# A minibinder at the strands and loops of a cupin

A histidine on one of the target's strands lay between two parts of the starting binder, touched by an internal loop and hydrogen-bonded to the C-terminal tail. The target was a cupin domain-containing protein from Alphaproteobacteria, and its partner was a helical minibinder of 94 residues. All structures and binding effects described here were computed, and none was measured.

Target sequence: MTETVPPKAHPPAATLRGSSTGYAAIPGTRFEMRENGLLAASRGAYTARHFRVIEGGAVEQDMHWHDAEFQYVHVLKGEIEFELQDNEIKTLGAGDAIWLPRASLHRVTRVSADLEFLEIFSPAEVATVPARE

Starting binder: MEDYSDEELREVLKELYEILSTKSYFEQYEAIDELIKKVEGSESLELFLLFFKHSTNRKAMKKLLKEYEKNLEAAKKFIELAKKHPGAFKYFSV

Predicted complex (target, then binder):
């Protein structure tokens, strides 16, 4: 029995080169970000962004969640500290990661000066929703 | 040529600062959506507003808006950077 439904169109496989892009400072934050090309290669299905920090220390961020099916933060260097729901504090170092599904309240509270991390979302177009006051 | 005027940008800065200063967190989200509708026809101003809509540090954003009020060219430079990387700046988070 052979299938008769044409396969869905899918983007071709792509190599995404980290050495080909520079970081841009994100205004009003201590972060610099660079694209890795996944958004374009996946035709909008996923984002993956590399971050580093301008300066380590305490981070002021409001509690929020993302209207996304998938958010994944993977620490490449240094440390990042999250406050989660119920004031739980989690510190991640190199090799550690956190998965943050829809409705997972969180905020960043502290970063080391040498922090680098990868952040991945699906879908790519993501609303960030503040905690209710 | 830009798809917005200096005066349109100044008005957006003023209105956005007022929203961040006077609305609850939940209300800010809706209020910014209404402001996006007012700038229909300017993809540049829409992108600018989306960055603030999805920001997670209201205090830092108010400070940034005051800096942009004093230095409109800095706001324009950010708009051009964001247009170069719309997926990144439109949805900045952590």

Each mutant was made from, and compared with, the best design so far.

## The central loop and its neighbours

Following T56P, the target was predicted to be bound better. The binder's Thr56 had hydrogen-bonded to the target's Gln61. Proline gave up that bond but stayed against the target's Gln61 and His64 and kept the backbone pairing with Asp62. Its ring may have stiffened the loop in a suitable shape, and this mutant became the best design so far.

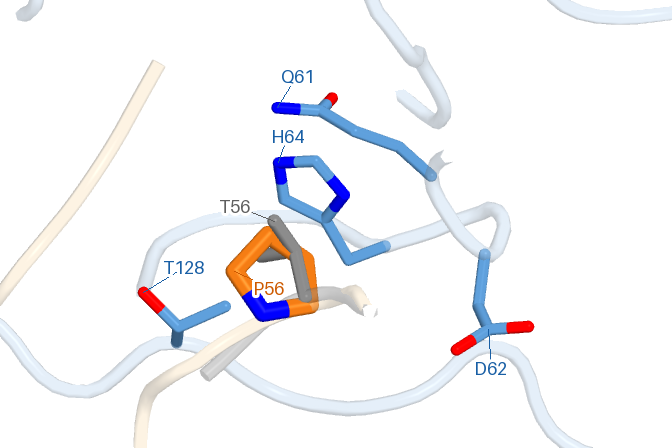
T56P beside the target's Gln61, Asp62 and His64, with the old side chain gray, the new one orange and target residues blue. In every panel, a dashed line is a polar contact in that particular model; the text goes by what most predictions agree on, which may be fewer bonds.

The combination Y25M, Y29D, K59P and S93T counted as a predicted downgrade. In the binder's second helix, Met25 lost touch with the target's Asp62, and Asp29 abandoned its Val129 and Pro130. Pro59 remained peripheral, while Thr93 kept the hydrogen bond to the target's Glu119. Losing aromatic cover was a plausible cost, though no mutation was isolated.

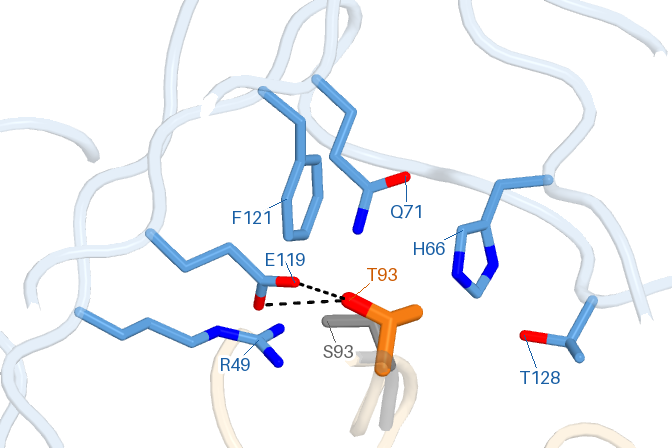
S93T near the target's His66, Glu119 and Phe121.

Predicted binding, given L64Q, dropped. Like leucine, glutamine in the binder's fourth helix rested against the target's Pro27, and it added a hydrogen bond to the Gly28 backbone. That bond apparently did not repay placing a polar group beside a nonpolar ring.

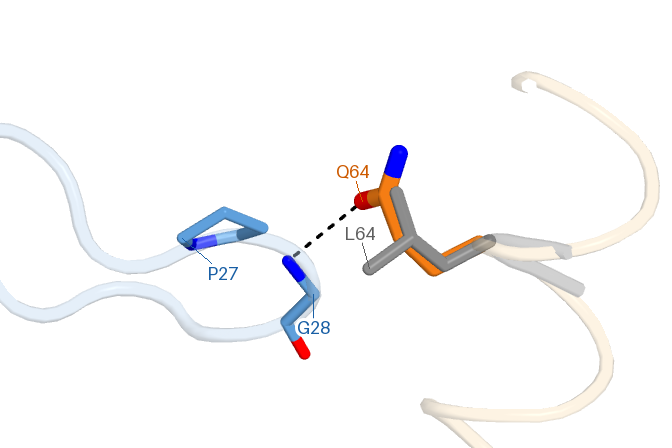
L64Q at the target's Pro27 and Gly28.

## The fourth helix and the tail

Following L64Y, L81S, Y91W and V94L, the target was expected to be bound far worse. Tyr64 spread onto the target's Gly28, while Ser81 largely withdrew from Ala24. In the binder's tail, Trp91 lost the backbone hydrogen bond to the target's Arg49, and Leu94 traded the target's Phe51 for Phe31. Added bulk may have strained the fit, but the blame could not be divided.

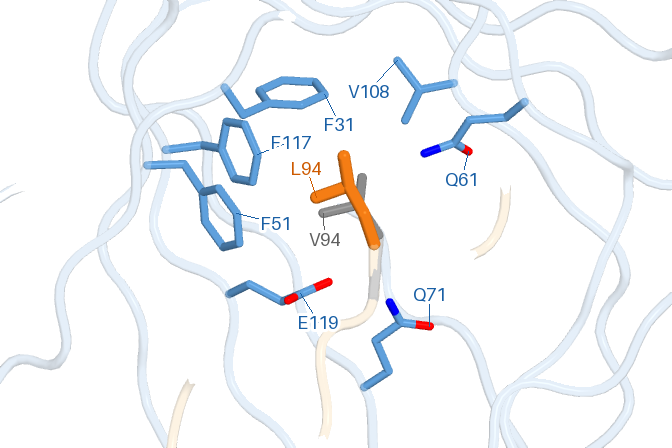
V94L among the target's Phe31, Phe51, Val108 and Phe117.

K59R amounted to a neutral mutation in the predictions. The binder's lysine had only grazed the target's Glu60, whereas arginine formed a salt bridge with it. Such pairs often gain little when water competes for both charges, and lysine was retained.

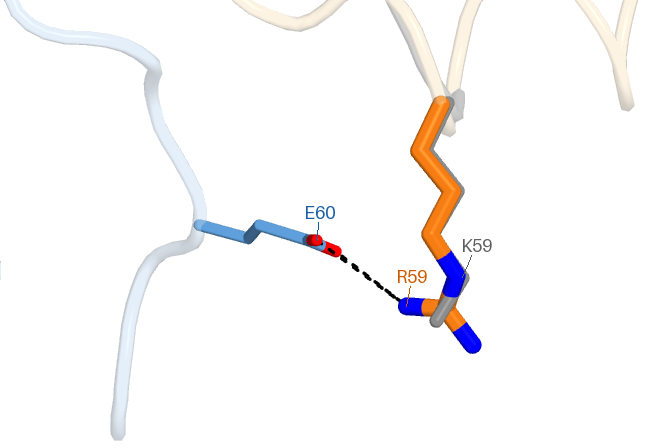
K59R beside the target's Glu60.

With M61A, computed binding fell. The binder's Met61 had lain over the target's Gly28, and alanine made no lasting contact. Glycine leaves its backbone exposed, and covering it seemed to require a longer side chain.

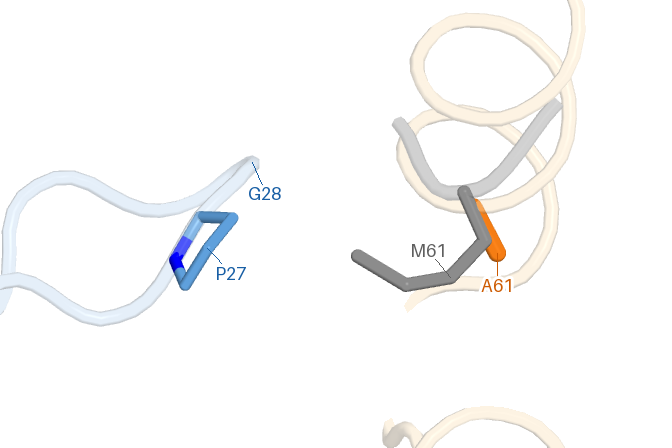
M61A opposite the target's Pro27 and Gly28.

After N57K, the target was predicted to be held far more weakly. Asn57, in the binder's central loop, had hydrogen-bonded to the backbone of the target's Glu60. Lysine left that acidic residue and lay against Thr29 instead, suggesting that a long, charged side chain fitted poorly here.

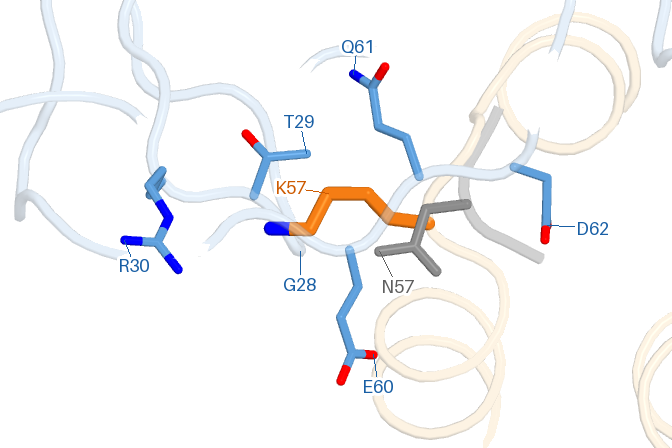
N57K near the target's Thr29, Glu60 and Gln61.

L64F proved a large predicted downgrade. Phenylalanine reached the target's Gly28 as well as Pro27, but the binder's His54 and Asn57 lost their hydrogen bonds to the backbone of the target's Thr128 and Glu60, respectively. As tyrosine may have done, the bulky ring probably nudged the binder out of register.

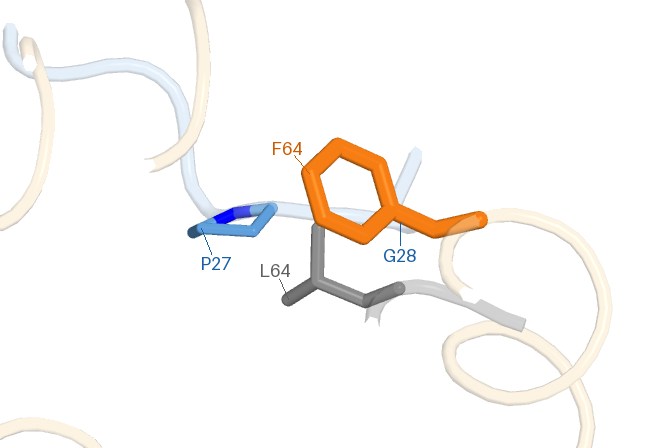
L64F against the target's Pro27 and Gly28.

## The tail and the target's strands

Predicted binding, given Y25I, F51Y, H54F and V94E, fell steeply. The mutant could not be placed reliably on the target, so its contacts were unknown. The original residues had touched the target's Pro130, Ile26, Ala127 and Val108, respectively, among others. Putting a charge where the binder's Val94 had occupied a hydrophobic pocket was one possible cause.

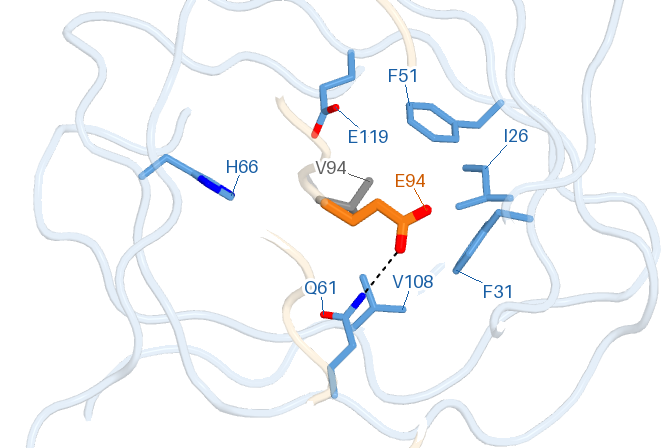
V94E with the target's Phe31, Phe51, Val108 and Glu119.

Following K53S, A88I, Y91L and F92Y, the modelled hold on the target was weaker. Position 53 stayed marginal, Ile88 exchanged the target's Glu35 for Arg34, and Leu91 shifted from the target's Val126 toward Ala124. Tyr92 kept its side-chain contacts but lost a backbone hydrogen bond to the target's Thr128. No single cause stood out.

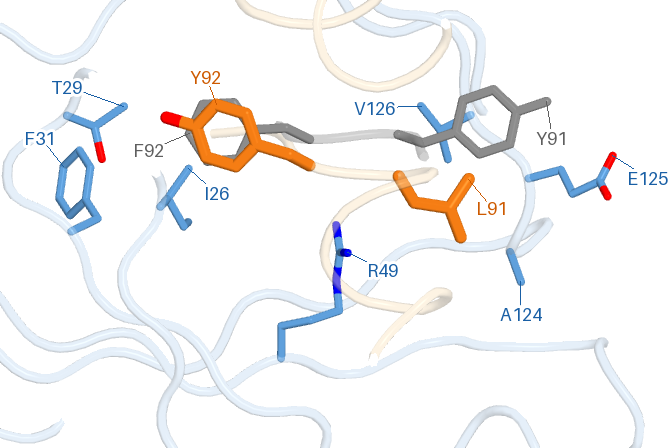
F92Y and Y91L near the target's Ile26, Thr29, Arg49 and Glu125.

S93D was a predicted downgrade. The binder's serine had hydrogen-bonded to the target's Glu119, whereas aspartate turned toward His64 and His66. The binder's Val94 also lost its backbone bond to Glu119. Repulsion between carboxylates, or simply a larger side chain, may have displaced the tail.

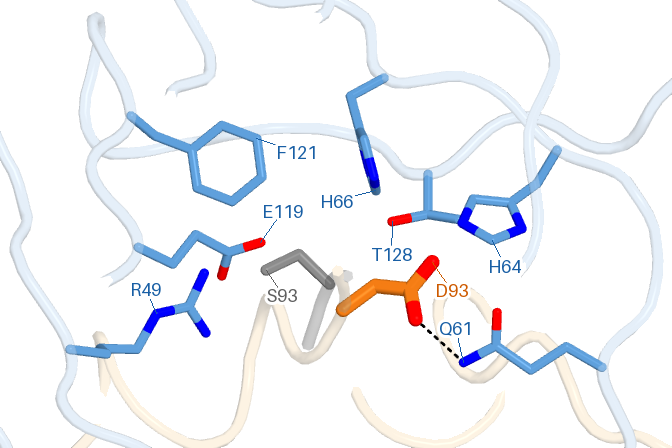
S93D among the target's His64, His66 and Glu119.

Computed binding stayed about level with N57G, G87A, K90E and Y91F, and none was carried forward. Gly57 lost the hydrogen bond to the target's Glu60, and Glu90 made no steady contact. Ala87 and Phe91 preserved their backbone bonds to the target's Arg49. Unless effects cancelled, neither the Asn57 side chain nor the Tyr91 hydroxyl was essential.

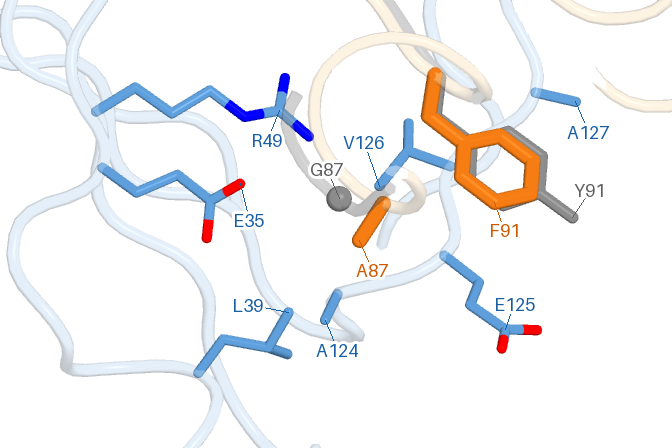
Y91F and G87A near the target's Arg49, Glu125 and Val126.

## Along the target's C-terminal stretch

Following Y29E and P56H, the target was expected to be bound less well. Glu29, like the earlier aspartate, let go of the target's Val129 and Pro130. His56 kept proline's contacts and reached the target's Thr128, but lacked proline's backbone restraint. Either mutation could have been responsible.

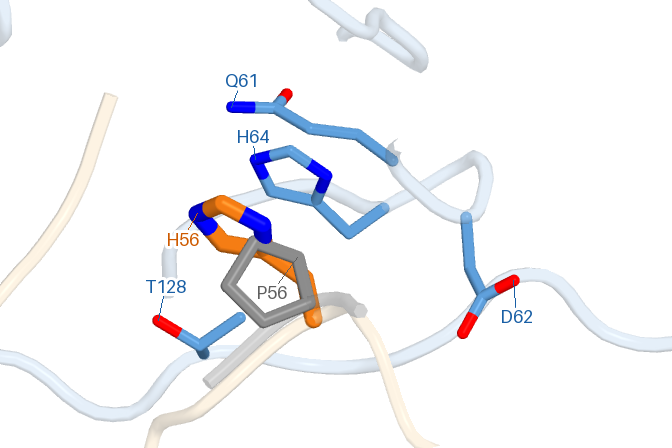
P56H beside the target's Gln61, Asp62, His64 and Thr128.

Y25P with Y91N represented a predicted upgrade. Pro25 left the target's Asp62 but still met Pro130, and the binder's neighbouring Phe26 gained contact with Val129. Where Tyr91 had leaned on the target's Glu125 and Val126, asparagine hydrogen-bonded to Thr128 and the Val126 backbone. A short amide may suit that exposed backbone, although the credit could not be separated. Both mutations entered the best design so far.

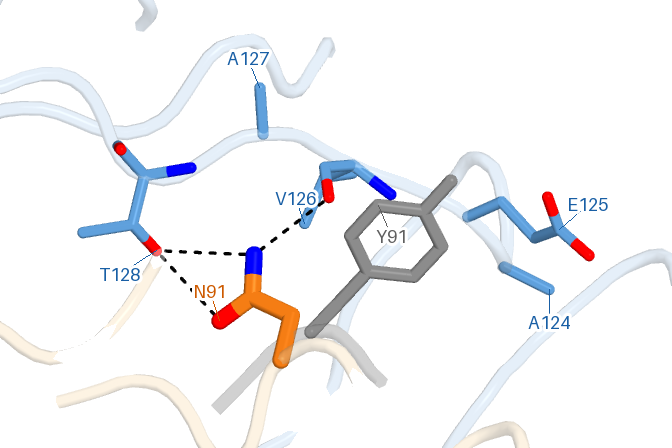
Y91N alongside the target's Glu125, Val126 and Thr128.

## The sixth helix and the rim

Given A88L, predicted binding held steady. Leucine in the binder's sixth helix extended alanine's contacts with the target's Met33 and Glu35 to Arg34 and Arg49. Meanwhile, the binder's Asn91 lost its newly gained hydrogen bonds, perhaps offsetting the benefit. Alanine stayed in place.

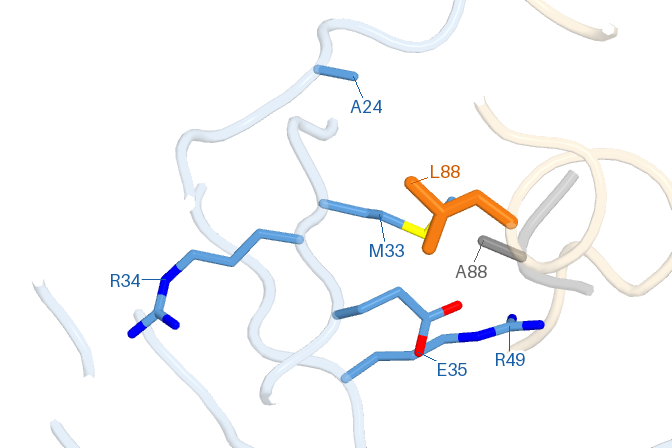
A88L against the target's Met33, Arg34, Glu35 and Arg49.

Following S93G, the target was predicted to be bound about as well as before, and serine was kept. Glycine surrendered hydrogen bonds to the target's Gln71 and Glu119 and only skimmed Phe121. Smallness seemed to matter more here than those bonds.

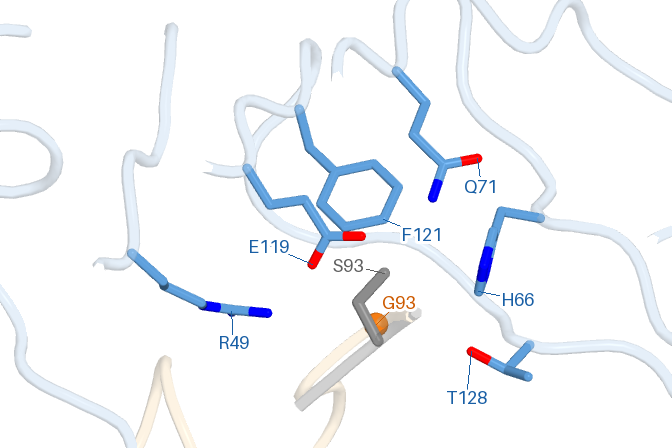
S93G near the target's Gln71, Glu119 and Phe121.

The set F26Y, N57S, A88L and S93G was a predicted upgrade, and all four were kept. Tyr26 preserved phenylalanine's contacts with the target's Val129 and Arg132 and added a hydrogen bond to the arginine. Ser57 maintained the bond to the target's Glu60 backbone. Leu88 reached the target's Arg49, this time with the binder's Asn91 bonds intact, while Gly93 again made only glancing contacts. Since A88L and S93G had each been neutral alone, the gain probably came from F26Y, N57S or the combination.

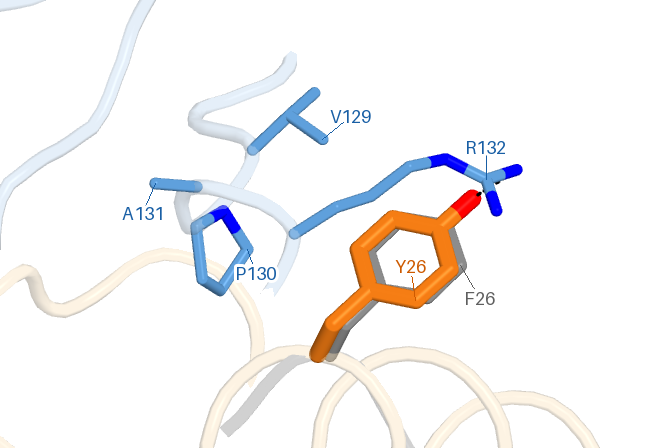
F26Y beside the target's Val129, Pro130 and Arg132.

## What the target asked of a binder

This mutant was the best overall, combining Y25P, F26Y, T56P, N57S, A88L, Y91N and S93G. Its interface was modelled with confidence, and it was predicted to bind far better than the starting design.

Final binder: MEDYSDEELREVLKELYEILSTKSPYEQYEAIDELIKKVEGSESLELFLLFFKHSPSRKAMKKLLKEYEKNLEAAKKFIELAKKHPGLFKNFGV

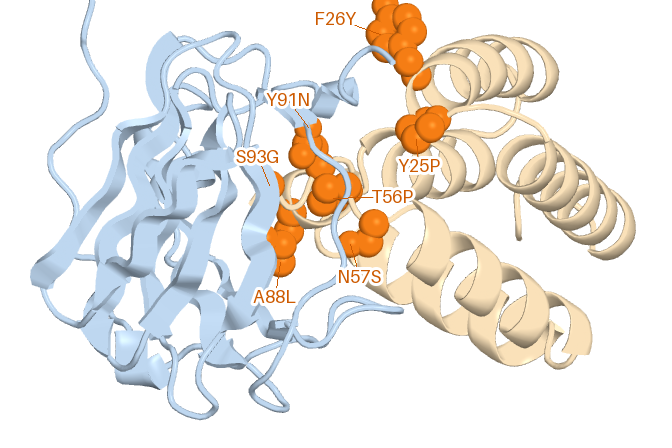
The final complex, with the target pale blue, the binder pale orange and side chains that differ from the start as orange spheres.

The predictions favored a binder with proline at 56, its backbone paired with the target's Asp62, followed by a small residue at 57. Over the target's Pro27 and Gly28, they favored the binder's Leu64 and Met61, nonpolar side chains of fitting size. Along the target's Val129 to Arg132, the preferred design presented Pro25, Tyr26 and Tyr29, although these were tested only in combinations.

In the tail, the favored arrangement bonded the binder's backbone to the target's Arg49 and its Asn91 to Val126 and Thr128. It set Phe92 against the target's Ile26 and Met33, kept serine or glycine at 93, and seated Val94 among the target's Phe51, Val108 and Phe117.

The predictions argued directly against glutamine or phenylalanine at binder position 64, alanine at 61, lysine at 57 and aspartate at 93. Less certainly, they disfavored acidic residues at 29 and a larger or charged residue at 94.